The target is the molybdopterin synthase sulfur carrier subunit from Myxococcales.

Target sequence: MTSTTDAPTTDPRDTASGGREVQVLYFAALREQVGRAEEQLTLPAGEVRVAELVRLLEAKHPQLRLDAVRVALNEEFADASAPVAPGDVVALIPPVSGG

Starting binder sequence: EGYLFTDGDYFLILRKIRDNGRVRYSIKIDAKGKKREEVKKDFPTNTNNLSEKEFIRLIDKISKRLSPLGKRQLRHLKRAVLSQ

The predicted pose of the binder on its target:
């Protein structure tokens, strides 16, 4: 049984919400740099990985410095190649010092 | 390997330390202003060799002092660190 993927094209019921969004959590100094603790971010079409998500956030918030930041997806640390999906919770966690 | 967390006047640094297959934890709990004396009284100042259970207990203890948002974010960080 295969159902077609229907979410991203057109949906007459899309008046309620998008559904291609992730919740971004900003930790520590990142909160001050962005001016908020949490944000919904709409994902571009296609496959998104953590590396691309980081670049999107840097483009959206030019003051943001994410070069050393750890990313956790749904409460698990993830590397730059990990896929990001709609509905994920993405935490940006600055390190204290190199390990 | 260390991770910074802040909420209001509180800040924490969490570490998971792997040493030849052994795991231990470190947590620093500090605060600004009048909350600093409260933290010094109620929490150990130097916690470099915690078991997993002790680490969880201290995080849960400080979480009670945090804002609702801070509680949710610290829970997320705690679980991410434990899952490494």
């Amino acid at each position: 049984m295969t159902s077609t993927t229907d979410a991203p094209t057109t949906d007459p019921r899309d008046t309620a919400s998008g559904g291609r969004e992730v919740q971004v959590l900003y930790f520590a100094a990142l909160r001050e740099q962005v001016g908020r603790a949490e944000e919904q971010l709409t994902l571009p079409a296609g496959e998104v990985r953590v590396a691309e998500l980081v670049r999107l956030l840097e483009a959206k918030h030019p003051q943001l410095r994410l070069d050393a930041v750890r990313v956790a997806l749904n409460e698990e640390f993830a590397d730059a190649s990990a896929p990001v999906a709609p509905g994920d919770v993405v935490a940006l966690i600055p390190p204290v010092s190199g390990g | 390997e260390g991770y910074l967390f802040t909420d209001g006047d509180y800040f924490l640094i969490l570490r998971k330390i792997r040493d030849n297959g052994r795991v231990r934890y470190s947590i620093k709990i500090d605060a600004k202003g009048k909350k600093r004396e409260e933290v010094k009284k109620d929490f150990p100042t130097n916690t470099n060799n915690l078991s997993e259970k002790e680490f969880i207990r201290l995080i849960d203890k400080i979480s009670k002092r945090l804002s609702p948002l801070g509680k949710r974010q610290l829970r997320h960080l705690k679980r991410a660190v434990l899952s490494q």

All structures and binding outcomes here are predictions from models of the binder with its target, not measurements.

## Mutant 1: G2W

What happens when G2, in the binder's opening loop, becomes tryptophan? Computed binding goes down sharply, so the starting design remains the incumbent, the best so far. G2 makes a backbone-to-backbone hydrogen bond with target V96, whereas the mutant has no reliable placement on the target. Glycine's small size and flexibility may be what allow this close approach.

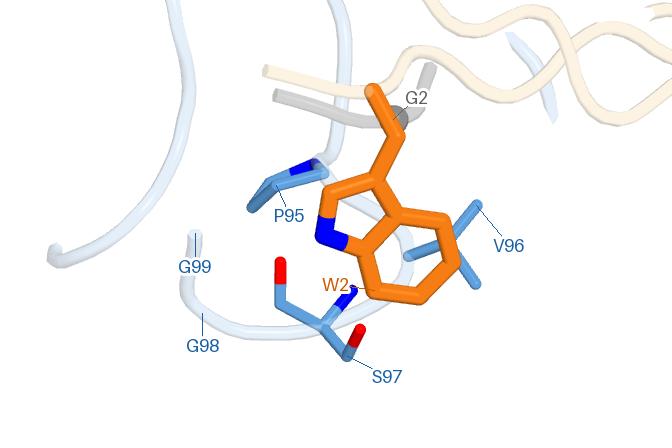
G2W overlaid on the incumbent's pose near target P95 to G99, with the old side chain gray, the new one orange and target residues blue. These views use one predicted model apiece and draw its polar contacts as dashes; only those that persist from model to model count as bonds in the text.

## Mutant 2: D7E and R75V

How does the binder fare with D7E in its first strand and R75V in its third helix? Computed binding goes down. Either acid at position 7 only grazes target R31, but valine gives up the salt bridge from binder R75 to target E75. Binder Y3 gains contact with target P95. The lost charge pair is a plausible cause, though the mutations are not tested separately.

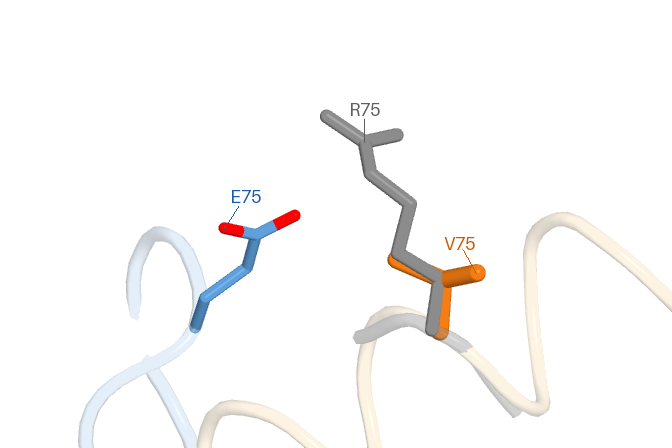
R75V beside target E75.

## Mutant 3: L4I and R79F

What comes of pairing L4I in the first strand with R79F in the third helix? The result is a steep drop in computed binding. In the incumbent, L4 rests against target A28 and R79 forms a salt bridge with target E75. The mutant's position is uncertain. Phenylalanine cannot pair with an acid, and isoleucine branches closer to the backbone than leucine, so either could contribute.

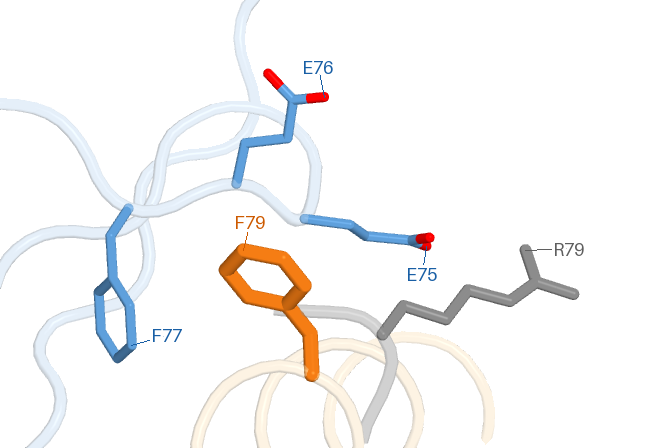
R79F with target E75, E76 and F77.

## Mutant 4: D7N

What does an amide do in place of the binder's acidic D7? Computed binding falls a long way, and the model finds no convincing pose. D7 hardly touches target R31, so direct contacts do not explain this. Asparagine is similar in shape but neutral, which suggests that the negative charge matters.

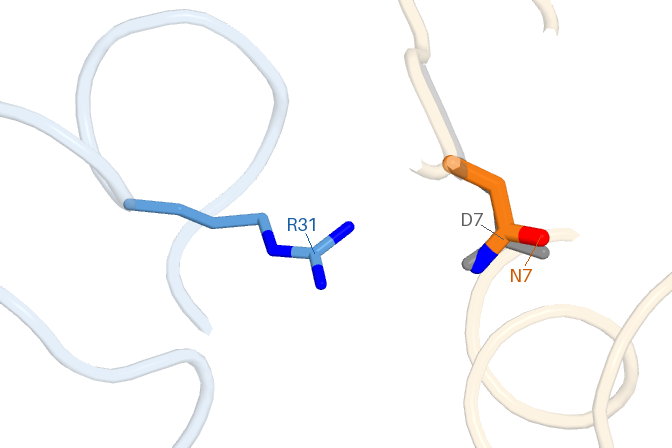
D7N overlaid on the incumbent's pose near target R31.

## Mutant 5: A80Y

How does tyrosine fare at binder A80, in the third helix? It sends computed binding far down. A80 lies against target E76 and F77, with a backbone hydrogen bond to target E75. With tyrosine, no dependable complex emerges, probably because a large ring cannot fit where the two chains come so close.

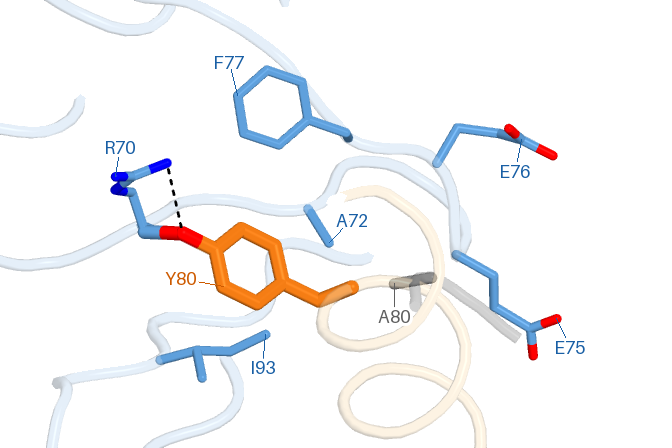
A80Y among target R70, A72, E75, E76, F77 and I93.

## Mutant 6: S51T and S83R

What follows from S51T in a binder loop and S83R at the end of the third helix? Computed binding goes up markedly, and this mutant becomes the incumbent, carrying both mutations forward.

Neither residue at position 51 keeps contact with the target. S83 only brushes target E75 and E76, but the longer, positive arginine lies along E75, forms a salt bridge with it and hydrogen bonds to the backbone of N74 and E75. Binder H76 also gains contact with target L25. Arginine is the likelier source of the gain, though it is not tested alone.

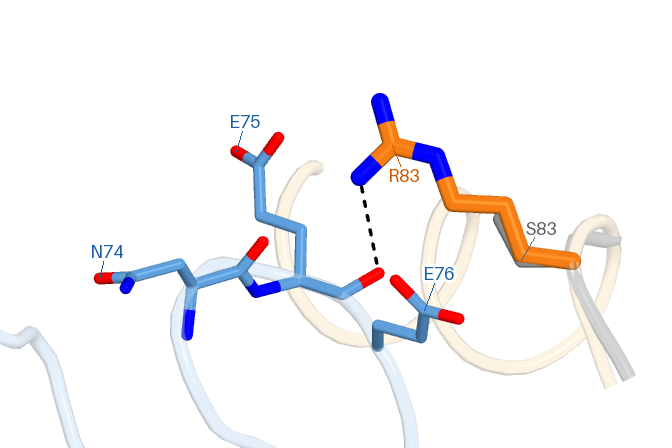
S83R with target N74, E75 and E76.

## Mutant 7: L77D

What if L77, in the binder's third helix, becomes aspartate? Computed binding drops steeply. Leucine nestles against target F27 and I93, while the mutant has no trustworthy pose. Burying a charge against these hydrophobic side chains would cost it its surrounding water and offer no partner in return.

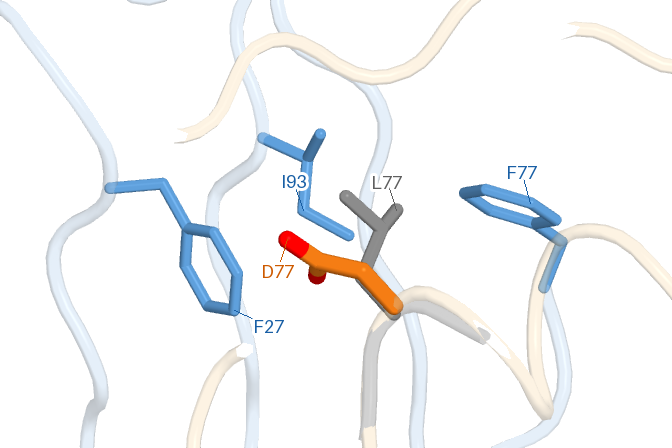
L77D overlaid on the incumbent's pose near target F27, F77 and I93.

## Mutant 8: D7I

How does a hydrophobic residue do at binder position 7? With D7I, computed binding goes far down and the pose becomes uncertain. The faint contact between D7 and target R31 again explains little. Both neutral replacements lose the pose, while the mutant containing D7E keeps one, consistent with a need for an acid here.

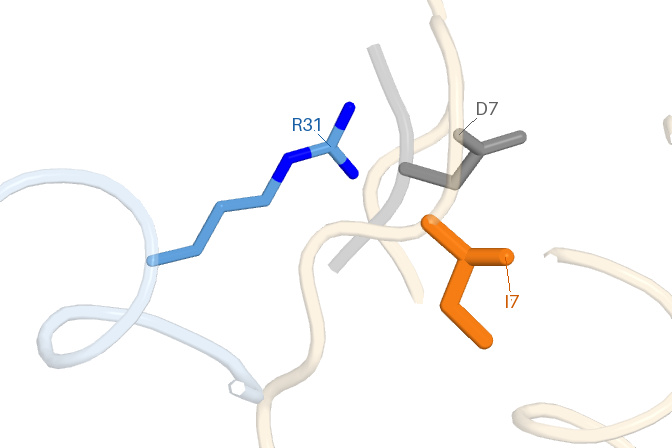
D7I near target R31.

## Mutant 9: R79D and Q84E

What do R79D and Q84E do at the binder's C-terminal end? They bring a large fall in computed binding, with no settled pose. In the incumbent, R79 pairs with target E75 and Q84 leans on target F77. The mutations reverse one charge and add another negative one near an acidic patch, so repulsion is plausible, but their shares cannot be separated.

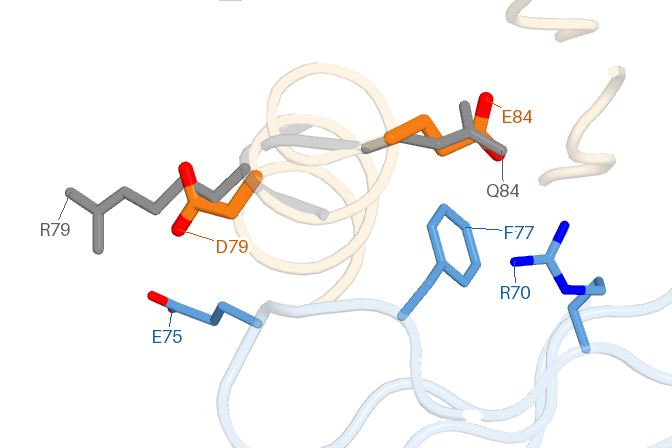
R79D and Q84E overlaid on the incumbent's pose near target R70, E75 and F77.

## Mutant 10: Q73L and Q84F

How does the binder respond to Q73L in the third helix and Q84F at its tip? Computed binding goes down heavily. Q73 touches target F27 and hydrogen bonds to R31 and the backbone of A37. Leucine touches target L25 and F27 but cannot make those bonds. F84 keeps target F77 and adds R70.

Elsewhere, binder R83 gains contact with target E76, but binder L4 loses its backbone bond to target P94, and binder L69 leaves target E38. The added packing apparently fails to offset these losses, though neither mutation can be singled out.

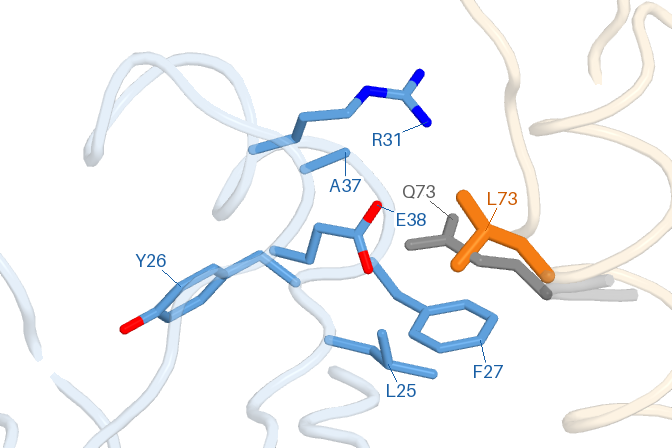
Q73L among target L25, Y26, F27, R31, A37 and E38.

## Mutant 11: Y3G and Q73N

What is the effect of Y3G in the first strand together with Q73N? Computed binding plunges, and the binder cannot be placed with confidence. Y3 hydrogen bonds to target R70 and lies against R70, F77 and I93, a job glycine has no side chain for. Asparagine keeps the amide of Q73 but may be too short to reach target R31 and A37. Either change could be responsible.

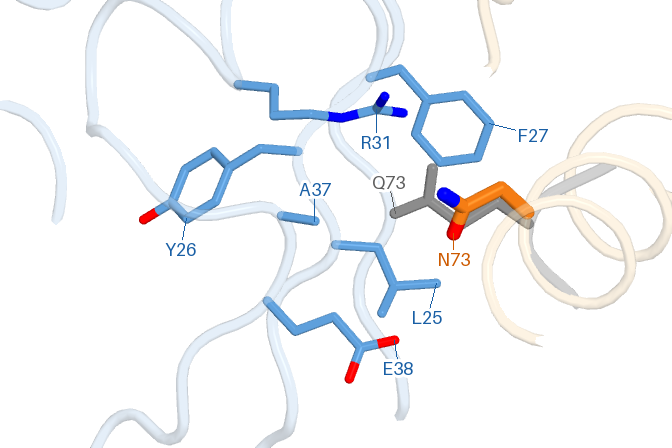
Q73N overlaid on the incumbent's pose near target L25, Y26, F27, R31, A37 and E38.

## Mutant 12: I13W

What does tryptophan do at I13, in the binder's second strand? Computed binding goes down by a wide margin. Both residues touch target V96, but the surroundings shift. Binder Y3 trades its packing against target R70 for P95, binder L4 loses its backbone bond to target P94, and binder R83 picks up target E76. The bulky ring may be displacing the neighboring first strand.

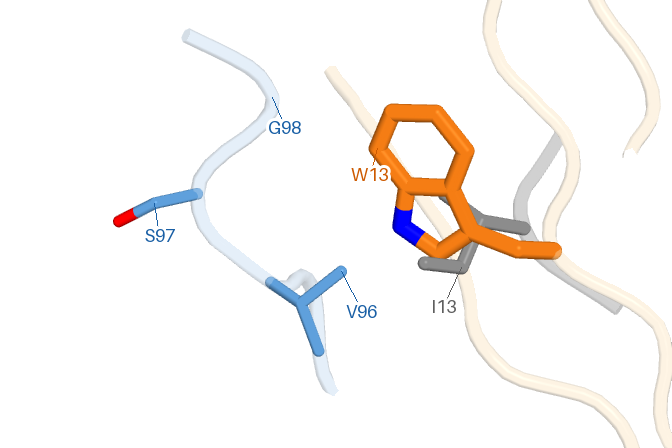
I13W with target V96, S97 and G98.

## Mutant 13: A80N

And if binder A80 becomes asparagine? Computed binding declines steeply, leaving no credible pose. In this incumbent, alanine fits against target E75 and F77 and keeps its backbone bond to E75. Since a modest polar side chain fares poorly here, as the large tyrosine does, limited room is the simplest inference.

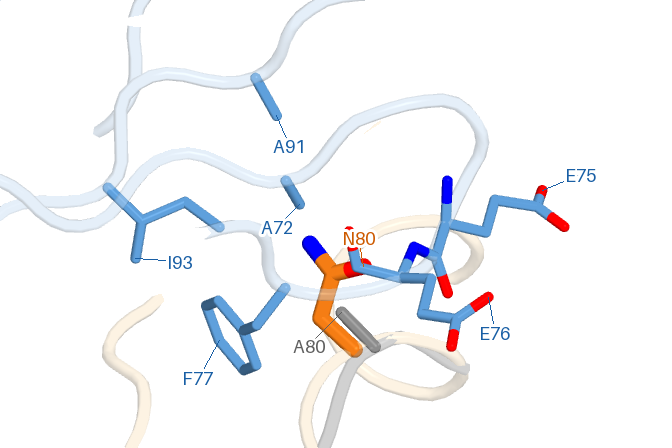
A80N overlaid on the incumbent's pose near target A72, E75, E76, F77, A91 and I93.

## Mutant 14: I13N

How does a polar residue fare at binder I13? With I13N, computed binding goes down, though less than with tryptophan. Asparagine still touches target V96, and binder L4 now does too, so lost contacts are not the explanation. An amide is probably a poorer partner for valine, and the two replacements suggest that this position suits a medium-sized hydrophobic residue.

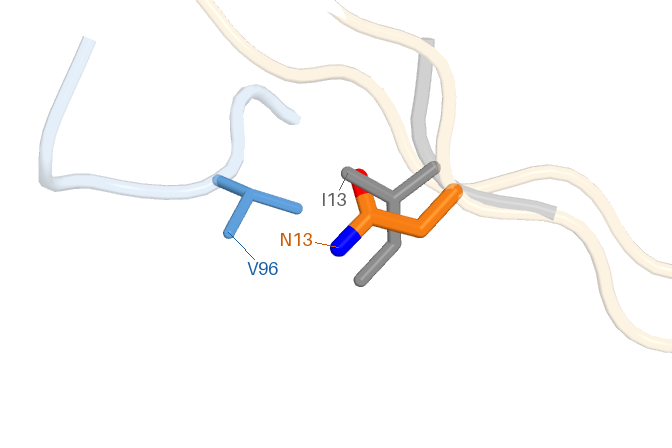
I13N beside target V96.

## Mutant 15: F5D and R83N

What results from F5D in the first strand combined with R83N? There is a major drop in computed binding, and the pose is unresolved. Aspartate puts a charge where the ring of binder F5 meets target F27. Asparagine lacks the reach and charge with which binder R83 engages target N74 and E75. Both changes look costly, and this mutant cannot tell them apart.

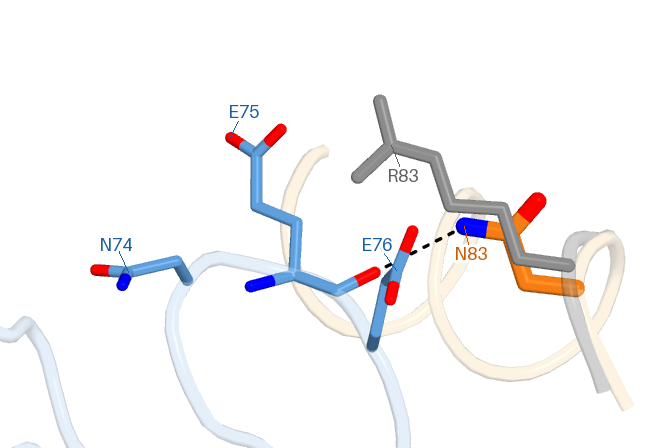
R83N with target N74, E75 and E76.

## Mutant 16: H76Y

What happens when H76, in the binder's third helix, becomes tyrosine? Computed binding goes up, and H76Y joins S51T and S83R in the new incumbent.

Histidine sits among target L25, N74, E75, V89 and A91 and hydrogen bonds to the backbone of E75. Tyrosine keeps all of this, extends its packing to F27 and A72, and adds hydrogen bonds to the backbone of A72, N74 and V89. A larger ring with a polar tip seems to suit a pocket lined with both hydrophobic side chains and backbone groups.

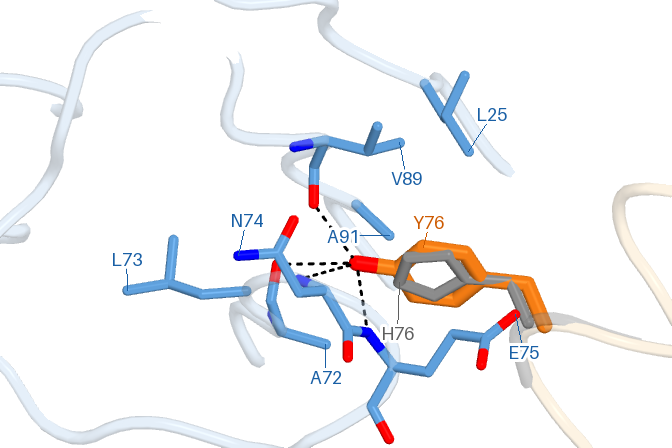
H76Y among target L25, A72, L73, N74, E75, V89 and A91.

## Mutant 17: Y3H and Y76F

How do Y3H and Y76F, which exchange binder tyrosines for other rings, turn out? Down goes computed binding. H3 still touches target F77 and I93 but loses both the hydrogen bond and the packing with R70. F76 keeps most of the pocket contacts, but loses target F27 and the hydrogen bonds to the target backbone. The hydroxyl groups probably matter, though the effect cannot be divided between the sites.

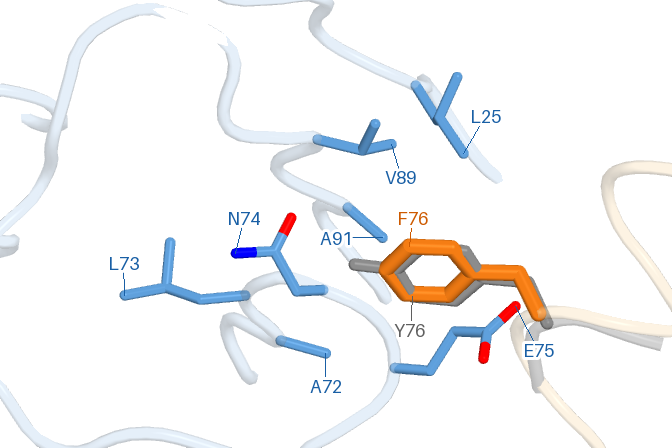
Y76F among target L25, A72, L73, N74, E75, V89 and A91.

## Mutant 18: Y3G and R83Y

What does the binder make of Y3G paired with R83Y? Computed binding sinks far below the incumbent's, with no clear pose. Glycine removes the ring that meets target R70, F77 and I93, while tyrosine cannot replace the salt bridge from binder R83 to target E75. Both mutants containing Y3G fall steeply, but each carries another mutation.

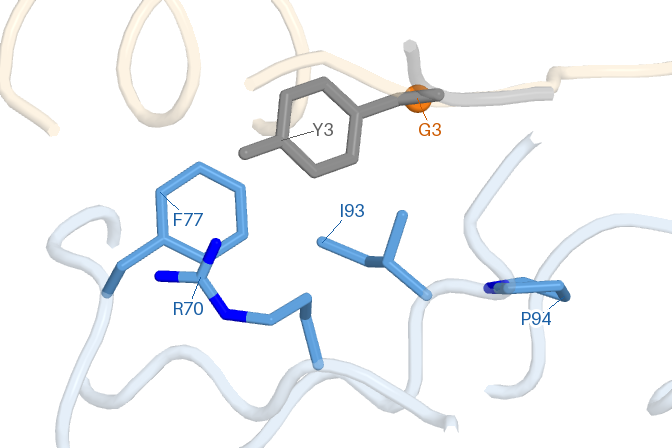
Y3G overlaid on the incumbent's pose near target R70, F77, I93 and P94.

## Mutant 19: T6Q and N48E

What about T6Q in the binder's first strand with N48E in its fourth? Computed binding holds about level, so the incumbent stays. Like threonine, Q6 touches target A28 and keeps a hydrogen bond to R31 that involves the backbone, which may explain the tolerance. Position 48 has no lasting target contact in either form. Binder D7 gains a salt bridge with target R31, without an evident net benefit.

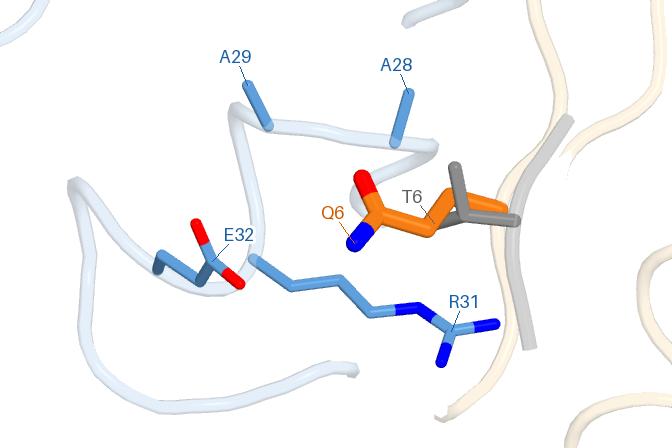
T6Q with target A28, A29, R31 and E32.

## What this target wants

The best design overall is mutant 16, carrying S51T, H76Y and S83R. It has a confidently modeled interface and much higher computed binding than the start.

Final binder sequence: EGYLFTDGDYFLILRKIRDNGRVRYSIKIDAKGKKREEVKKDFPTNTNNLTEKEFIRLIDKISKRLSPLGKRQLRYLKRAVLRQ

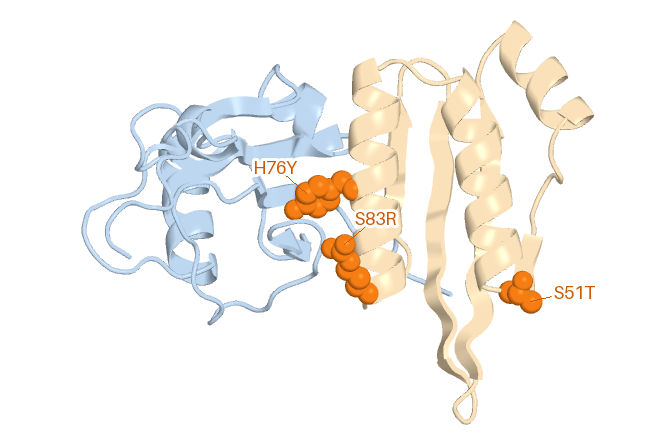
The final complex, with the target pale blue, the binder pale orange and side chains that differ from the start shown as orange spheres.

The predictions favor an interface carried by the binder's third helix and first strand. On the helix, they favor tyrosine at 76 for the pocket around target L25, A72 and V89, hydrophobic leucine at 77 against target I93, and small alanine at 80. Arginines at 75, 79 and 83 suit the area around target E75, and a long polar glutamine at 73 reaches target R31, although this evidence comes from paired mutations.

At the binder's other end, the predictions favor glycine at 2 and isoleucine at 13 beside target V96, and an acid at 7 near target R31. Paired mutations also support aromatic residues at 3 and 5, facing target R70, F77 and I93 and target F27 respectively. Positions 6 and 48 appear more forgiving.

The predictions argue against bulk at binder positions 2, 13 and 80, acids against the hydrophobic surface or near target E75, and trading hydrogen bonds for hydrophobic contact alone.